User: The target is XerC, a bacterial tyrosine recombinase, and the binder is an 81-residue miniprotein.

Target sequence: MEKVIENFIAYMRESKKASQNTEISYERDLKKLARYLRKQKIMDFSEVTKTDLQGYLKELQKENLALSTISRNIASIRALYHYMIRTGKMQEDPSETLKPPKLEKKMPEILSVEEVDRLLKQPNLNTPKGIRDNAMMELMYATGMRVSELIHLQITDINLQMGYVICHDSEKERIIPIGNVSRNAILQYMEHSRGFFVKNKKESSLFTNCSGKSMSRQGFWKVLKGYAVDAGIHRDITPHTLRHSFAVHMLQNGADVKSVQEMLGHSDISSTQIYLGMNVARMRDVYMKAHPRH

Starting binder sequence: RSRRERRSEAQFNALAKLLSAFSDAPRSFRARVSRVVRLVNANSPGSLDRADRVMTELINAPGVSDRQRDALREFQSALRQ

Structure prediction before any mutation:
Amino acid sequence: MEKVIENFIAYMRESKKASQNTEISYERDLKKLARYLRKQKIMDFSEVTKTDLQGYLKELQKENLALSTISRNIASIRALYHYMIRTGKMQEDPSETLKPPKLEKKMPEILSVEEVDRLLKQPNLNTPKGIRDNAMMELMYATGMRVSELIHLQITDINLQMGYVICHDSEKERIIPIGNVSRNAILQYMEHSRGFFVKNKKESSLFTNCSGKSMSRQGFWKVLKGYAVDAGIHRDITPHTLRHSFAVHMLQNGADVKSVQEMLGHSDISSTQIYLGMNVARMRDVYMKAHPRH
Amino acid sequence: RSRRERRSEAQFNALAKLLSAFSDAPRSFRARVSRVVRLVNANSPGSLDRADRVMTELINAPGVSDRQRDALREFQSALRQ
Repeated sequence: MEKVIENFIAYMRESKKASQNTEISYERDLKKLARYLRKQKIMDFSEVTKTDLQGYLKELQKENLALSTISRNIASIRALYHYMIRTGKMQEDPSETLKPPKLEKKMPEILSVEEVDRLLKQPNLNTPKGIRDNAMMELMYATGMRVSELIHLQITDINLQMGYVICHDSEKERIIPIGNVSRNAILQYMEHSRGFFVKNKKESSLFTNCSGKSMSRQGFWKVLKGYAVDAGIHRDITPHTLRHSFAVHMLQNGADVKSVQEMLGHSDISSTQIYLGMNVARMRDVYMKAHPRH
Repeated sequence: RSRRERRSEAQFNALAKLLSAFSDAPRSFRARVSRVVRLVNANSPGSLDRADRVMTELINAPGVSDRQRDALREFQSALRQ
């Protein structure tokens, strides 16, 4: 990681777009990040996810650093990853939407269990599109995964027989158990829907648009908003509403905070200790006891 | 419970033990464990053989602990049934 920092600082110096004080500040900030990442057993900047970067910013907040200092760290991180993308070392930027955690003051609206039930009943299961839409929303509520995680799922990320999905958060992975409702919805999709859209046998995306290509974030968001209107949900929802509803509903039904955080891919514990495999067996027990749609 | 359900549960429990054993491992080792799981999920001819080979390579890799080896062998055994 230090070699990459050296190369980046040399790149900045050659371009002359930044002052010497900026170069010194960025080098200091990025060396501190590298030290944190090594403690998380991450040895290469190309392995870093948005979640890893958010964990680092939370760590900086614990040190009571000024908001301006946290903003400089965000700027240095973004500049590094823009450099790595420009030089072909990475394809996706984990820092693209990075924000200071305290600027996210407003909690998104959550749906009640009854509202989720109405929402998930809206797709027309007599059509390939309705079967797909139902499987996507059922899986999203079953796991609390992000839209970006859902639309990038591969066929090989799900095991219907053992009842789990592998969820990818940039370069991190977590295994989330799924119950009978979501397993059945995905089975119906695989048996009675996907083949109507997918023309290329080499297409490995689990969910596709109607043209058989990978689903876009905006495409899924339009689908979700449409069903929310049909369900009579009159308040503004966001792409995070199902994810937050999942988390709240699990906690209300007695799920422990650590298990829910691990399903979400959020954990302050992951910055110090990681218990993925032990927690997967516990996650299944928690899921079967607490998830409203198990 | 049916024999299929008990077998699936045993396979899941062996998988959970494997993931626990590698939770502290370097990201490169975790990526190889993830590849094993994807090969198992592919459920295609030869994908299970490739998963078994990756697990055997990990068992023999430097830096793998005895607990990690035992978890790999347990999952291999669960899949072979």

Advisor: Every structure and every effect on binding discussed here is computed, not measured: a structure prediction model's view of the interface decides each call.

User: The first mutant is Ser8Glu, in the binder's first helix. How does it compare with the parent, the starting design?

Advisor: Ser8 makes only light contact with the target's Gln161. The mutant is predicted to bind worse, so the parent stays. The model doesn't place Glu8 reliably enough to read its contacts. Glutamate is larger and negatively charged, but the contacts don't show why that would hurt here.

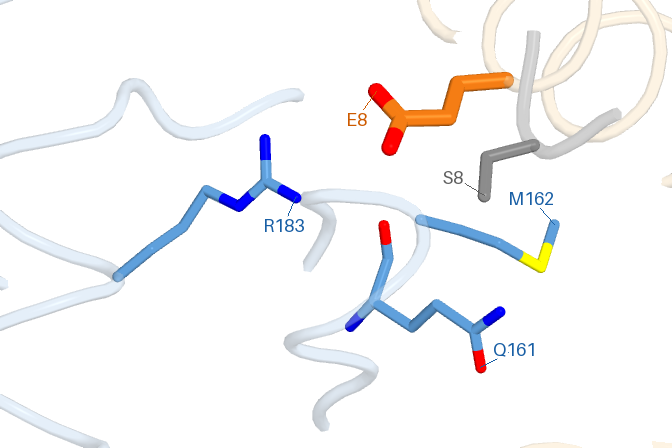
Ser8Glu, with the old side chain in gray, the new one in orange and the target's Gln161, Met162 and Arg183 in blue. Each close-up shows one of several predicted models, with close polar atoms joined by dashes; the text counts only contacts that most of the models share.

User: Next is a double mutant, Phe12Ile with Ser23Asp. What do those two residues do in the parent?

Advisor: Phe12, in the first helix, rests against the target's Tyr164, Val280 and Arg284. Ser23, in the loop that follows, lightly touches the target's Leu276 and Gly277. With both changes, predicted binding is reduced, and the parent is kept. Neither new residue has a dependable position in the model. Isoleucine lacks the aromatic ring of phenylalanine, and aspartate brings a charge close to nonpolar Leu276. Either could contribute, and this mutant can't separate them.

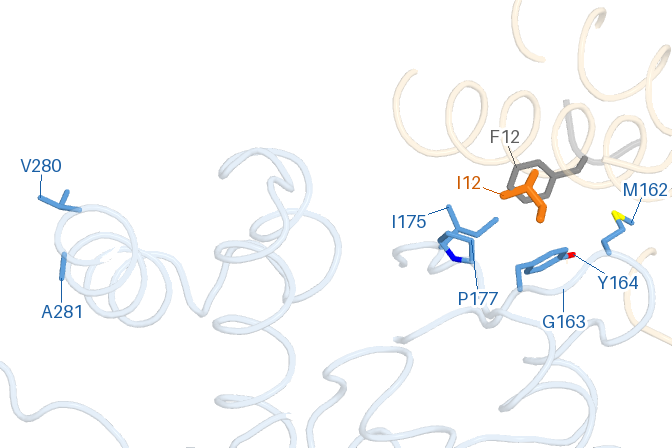
Phe12Ile, with the target's Met162, Gly163, Tyr164, Ile175, Pro177, Val280 and Ala281.

User: Now a single change, Leu15Phe, also in the first helix.

Advisor: Leu15 sits against the target's Tyr164. The mutant comes out far ahead in the prediction and becomes the new parent. Phe15 touches Met162 and Ile175 as well as Tyr164. The likely reason is that a larger, aromatic side chain covers more of this nonpolar patch. Elsewhere, Ser8 gains a hydrogen bond to the target's Arg183, Gln11 gains one to Gln161, and Phe12 now reaches Met162.

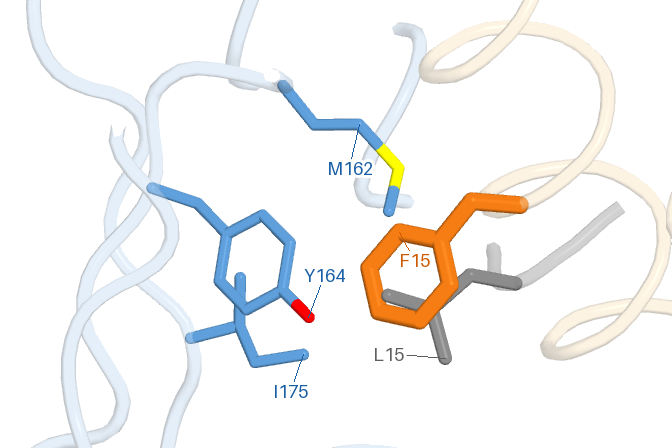
Leu15Phe, with the target's Met162, Tyr164 and Ile175.

User: On that new parent, Ser23Gly is paired with Arg30Gln. Arg30 is in the second helix. What does it touch?

Advisor: Arg30 lies against the target's Leu276, which Ser23 also touches lightly. The double mutant is predicted to be neutral, so the parent stays. Gln30 still covers Leu276, and the backbone of Gly23 forms a hydrogen bond with the backbone of Leu276. Against that, the hydrogen bonds from Ser8 to Arg183 and from Gln11 to Gln161 disappear, as does Phe12's contact with Tyr164. These gains and losses may offset each other.

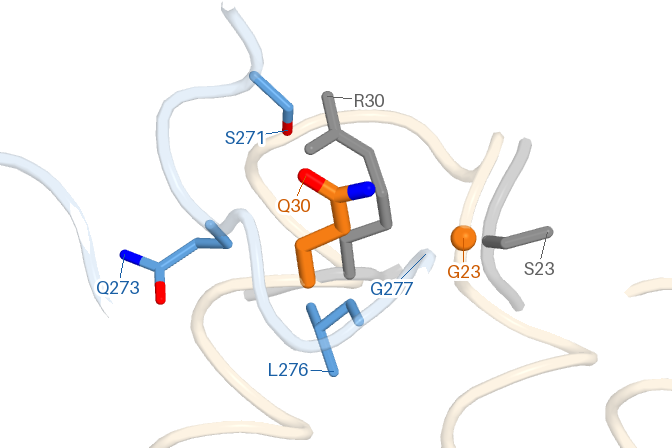
Arg30Gln and Ser23Gly, with the target's Ser271, Gln273, Leu276 and Gly277.

User: What about Leu19Pro, further along the first helix?

Advisor: In the parent, Leu19 touches the target's Tyr275, Leu276 and Val280. Leu19Pro is expected to reduce affinity by a large margin, and it isn't carried forward. The model gives no trustworthy placement for Pro19. Proline tends to disrupt helices and is also smaller than leucine, so both the helix and the contact may suffer.

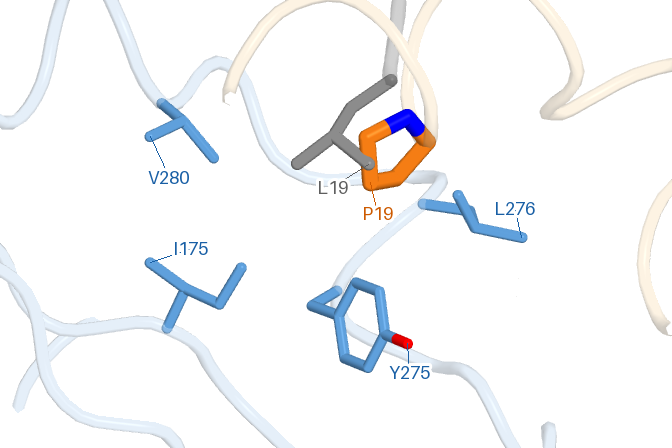
Leu19Pro laid onto the parent's pose, with the target's Ile175, Tyr275, Leu276 and Val280.

User: Then Gln11Arg, which puts a positive charge in the first helix.

Advisor: Gln11 hydrogen-bonds to the target's Gln161 and rests on Met162. The mutant comes out behind in the prediction, and the parent remains. Yet Arg11 keeps the hydrogen bond to Gln161 and touches both residues, so the contacts don't explain the loss.

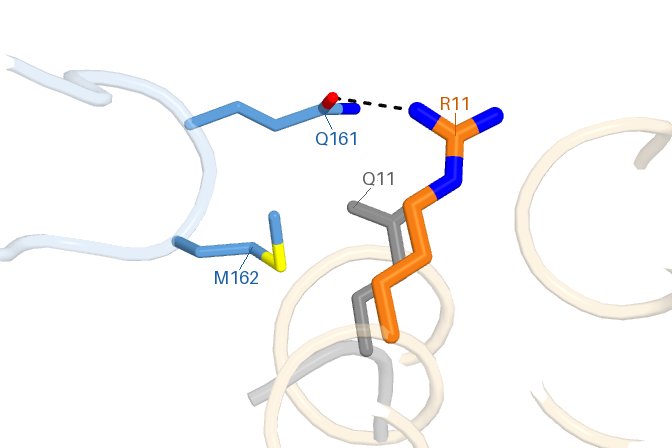
Gln11Arg, with the target's Gln161 and Met162.

User: The next mutant has two changes in the second helix, Arg30Tyr and Ser34Lys.

Advisor: Arg30 covers the target's Leu276, while Ser34 hydrogen-bonds to its Tyr275. Together the changes are predicted to be beneficial, and this mutant is the new parent. Tyr30 keeps the contact with Leu276. Lys34 forms a salt bridge with the target's Glu173, a natural match of opposite charges. Arg38 also gains a salt bridge with Asp157 and Asn41 a contact with Ile158, although Phe12 loses Tyr164. The new charge pair at position 34 is a plausible source of the gain, but the two changes were made together.

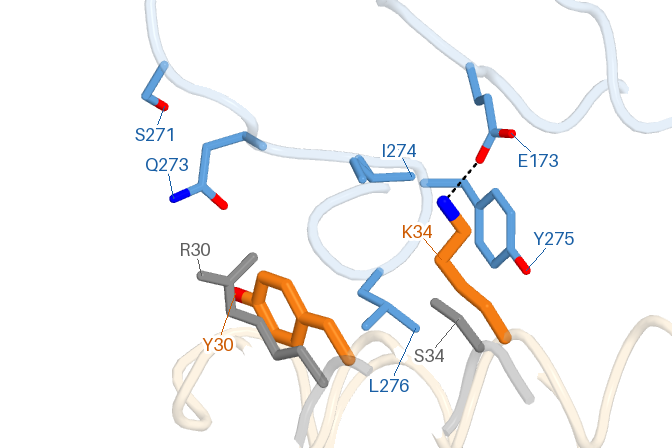
Arg30Tyr and Ser34Lys, with the target's Glu173, Ser271, Gln273, Ile274, Tyr275 and Leu276.

User: From that parent, how do Glu9Asp and Ala16Arg fare together?

Advisor: Both positions are in the first helix. Glu9 forms a salt bridge with the target's Arg284, and Ala16 sits against its Ala281. The double mutant is predicted to bind far worse, so it is dropped. Neither new side chain is placed with any certainty. Aspartate keeps the charge on a shorter side chain, while arginine is far bulkier than alanine. Crowding by Arg16 is a reasonable suspicion, but the trial doesn't isolate it.

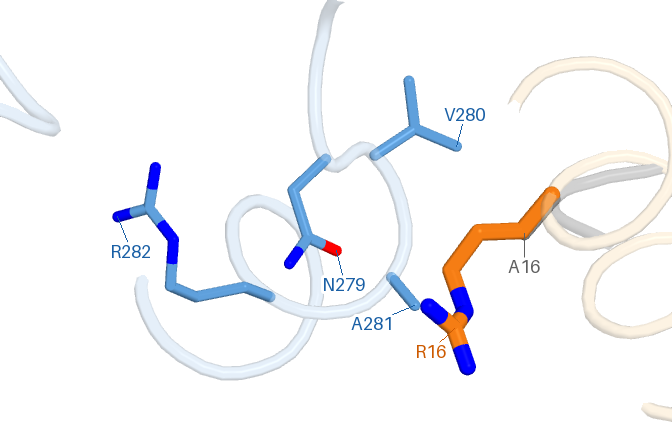
Ala16Arg laid onto the parent's pose, with the target's Asn279, Val280, Ala281 and Arg282.

User: Asn13Gln lengthens a polar side chain in the same helix. Does that matter?

Advisor: Asn13 hydrogen-bonds to the target's Arg284. With glutamine, predicted binding is unchanged, and the parent stays. Gln13 only grazes Arg284, while Phe12 picks up a contact with Ala281. Seemingly, the hydrogen bond from Asn13 adds little that the design can't do without.

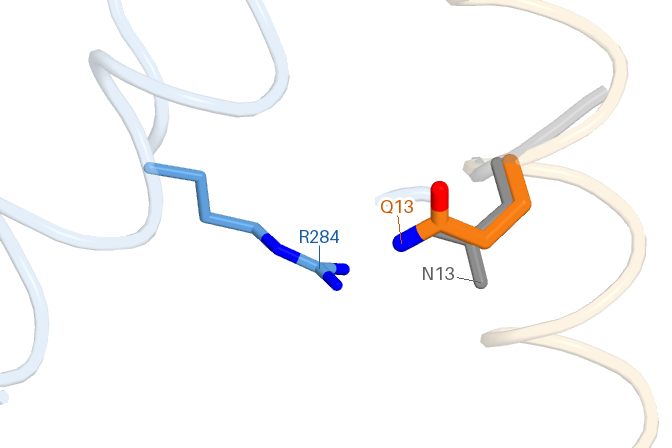
Asn13Gln, with the target's Arg284.

User: Ser23Gly now appears alone. What is Ser23 touching in this parent?

Advisor: It has light contact with the target's Gln273, Leu276 and Gly277. The change is predicted to be neutral and isn't adopted. Gly23 still brushes Leu276 and Gly277, Phe12 gains Ala281, and Leu19 gains a backbone-to-backbone hydrogen bond with Gly277. The serine side chain appears dispensable here, in keeping with its weak contacts.

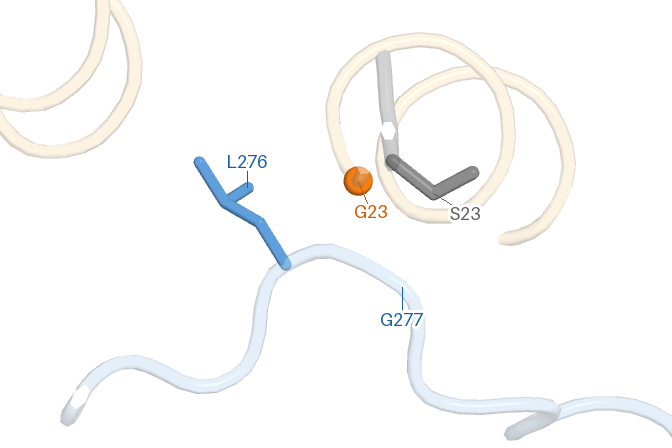
Ser23Gly, with the target's Leu276 and Gly277.

User: Positions 9 and 16 change together again, this time as Glu9Tyr and Ala16Ser.

Advisor: The parent has the same contacts there: Glu9 with the target's Arg284, and Ala16 with Ala281. This mutant, too, falls far behind in the prediction, and the parent is retained. Neither Tyr9 nor Ser16 holds a lasting contact with the target. Leu19 loses Tyr275 and Val280, though Phe12 regains Tyr164. Tyrosine can't replace glutamate's negative charge opposite Arg284, which may be part of the cause. The share due to Ser16 is unknown.

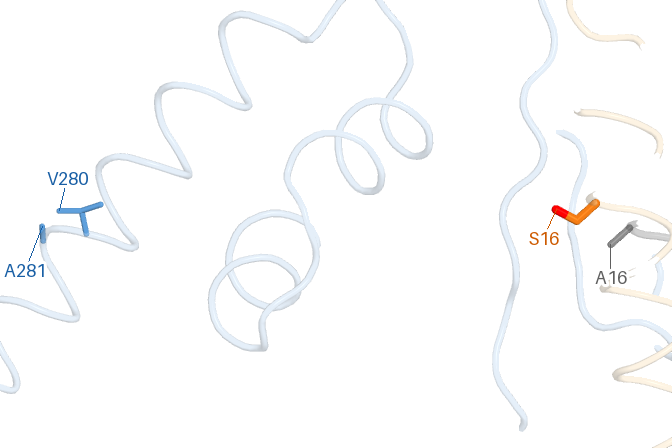
Ala16Ser, with the target's Val280 and Ala281.

User: Phe22Leu swaps an aromatic residue for an aliphatic one near the end of the first helix.

Advisor: Phe22 has only a slight contact with the target's Leu276. Even so, the mutant is expected to reduce affinity, and the parent holds. Leu22 makes the same slight contact, so the interface offers no clear reason.

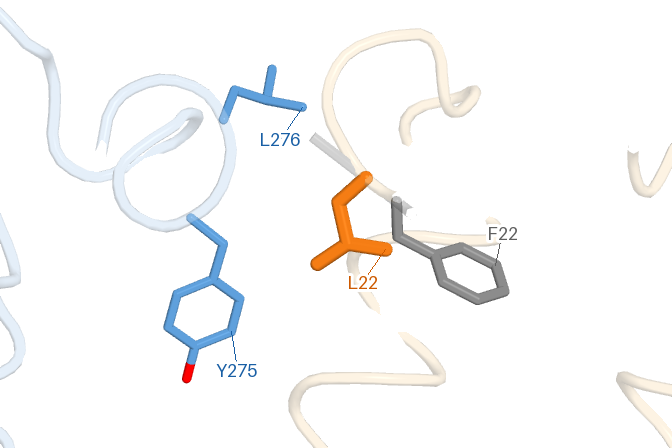
Phe22Leu, with the target's Tyr275 and Leu276.

User: Position 19 returns with Leu19Gly.

Advisor: Leu19 still covers the target's Tyr275, Leu276 and Val280 in this parent. Leu19Gly is predicted to be strongly deleterious, and it is rejected. Gly19 merely grazes Leu276. New contacts from Phe12 to Ala281 and from Tyr30 to Tyr275 don't make up for it. Glycine has no side chain to fill the nonpolar space, and it also loosens helices.

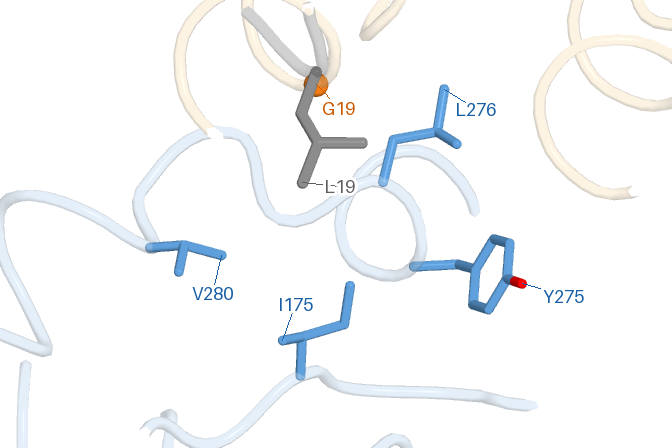
Leu19Gly, with the target's Ile175, Tyr275, Leu276 and Val280.

User: Tyr30Gln tests the second helix on its own. Is the tyrosine needed?

Advisor: Tyr30 rests on the target's Leu276. The glutamine mutant is level with the parent in the prediction, so the parent stays. Gln30 keeps the Leu276 contact, which may be why little changes. An aromatic ring seems unnecessary here, which makes Lys34 the likelier source of the earlier gain.

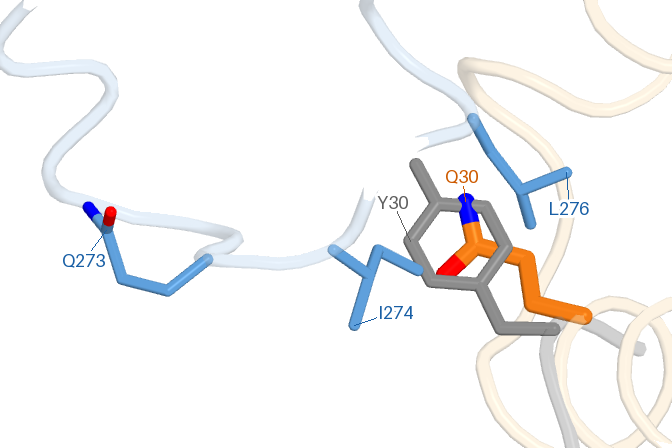
Tyr30Gln, with the target's Gln273, Ile274 and Leu276.

User: Next, Leu19Ala is combined with Tyr30Phe.

Advisor: Leu19 has its three contacts, with the target's Tyr275, Leu276 and Val280, and Tyr30 has Leu276. The pair is predicted to bind worse, and the parent is kept. Ala19 only skims those three residues, while Phe30 still covers Leu276. Phe15 also loses Met162, and Arg38 loses its salt bridge with Asp157. Alanine's smaller side chain is the likelier weakness, though the changes weren't separated.

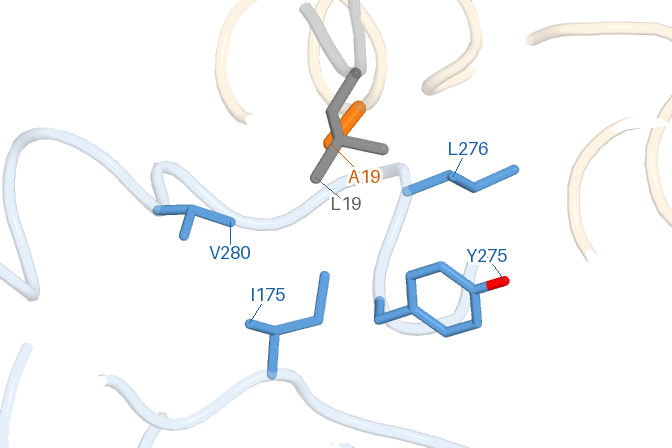
Leu19Ala, with the target's Ile175, Tyr275, Leu276 and Val280.

User: The last mutant is Phe15Met with Ser23Ala.

Advisor: Phe15 touches the target's Met162, Tyr164 and Ile175, while Ser23 lightly meets Gln273, Leu276 and Gly277. Predicted binding is greatly reduced, so the parent stands. The model has no settled position for either new residue. Methionine is nonpolar but lacks an aromatic ring, so losing Phe15 is the likelier cause, although Ser23Ala was never tried alone.

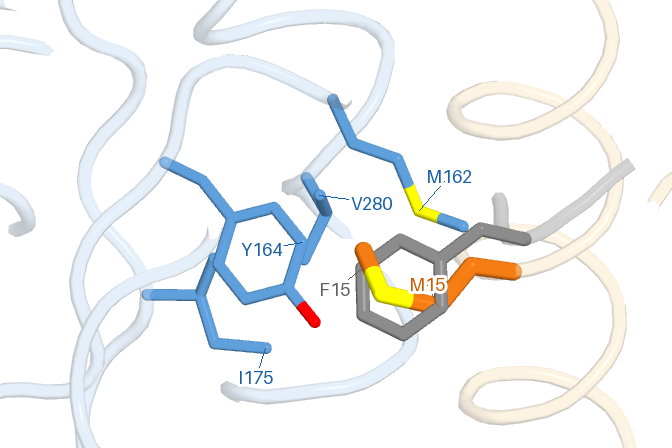
Phe15Met, with the target's Met162, Tyr164, Ile175 and Val280.

User: So which design finishes best?

Advisor: The one carrying Leu15Phe, Arg30Tyr and Ser34Lys, which is predicted to bind far better than the starting design.

Final binder sequence: RSRRERRSEAQFNAFAKLLSAFSDAPRSFYARVKRVVRLVNANSPGSLDRADRVMTELINAPGVSDRQRDALREFQSALRQ

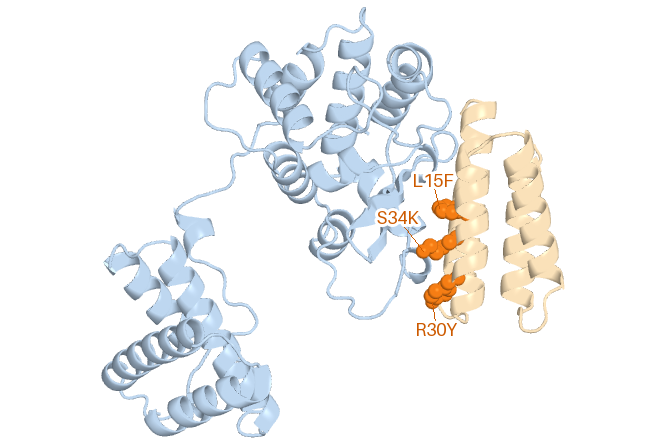
The whole final complex, with the target in pale blue, the binder in pale orange and the side chains that differ from the start as orange spheres.

User: What does this target want from a binder?

Advisor: The predictions favor a first helix with a nonpolar face. Position 15 wants phenylalanine against the target's Met162, Tyr164 and Ile175; leucine is predicted to be much weaker, and methionine probably is too. Position 19 wants leucine against Tyr275, Leu276 and Val280. Avoid proline and glycine there, and probably alanine. Phe12 adds nonpolar contact beside them, though its isoleucine version was tried only with a second change.

Around that face, charges should pair up: Glu9 with the target's Arg284, Lys34 with Glu173, and Arg38 with Asp157. Asn41 adds hydrogen bonds to Asn159, Tyr164 and the backbone of Thr156, but it was never varied. Small Ala16 fits beside Ala281. Changing positions 9 and 16 together is costly in the predictions, but how much each matters is unresolved.

Keep Ser8 over glutamate, Gln11 over arginine and Phe22 over leucine, even though the contacts don't explain those preferences. There is more freedom at position 13, where glutamine does as well as asparagine, at 23, where glycine matches serine, and at 30, where glutamine matches tyrosine.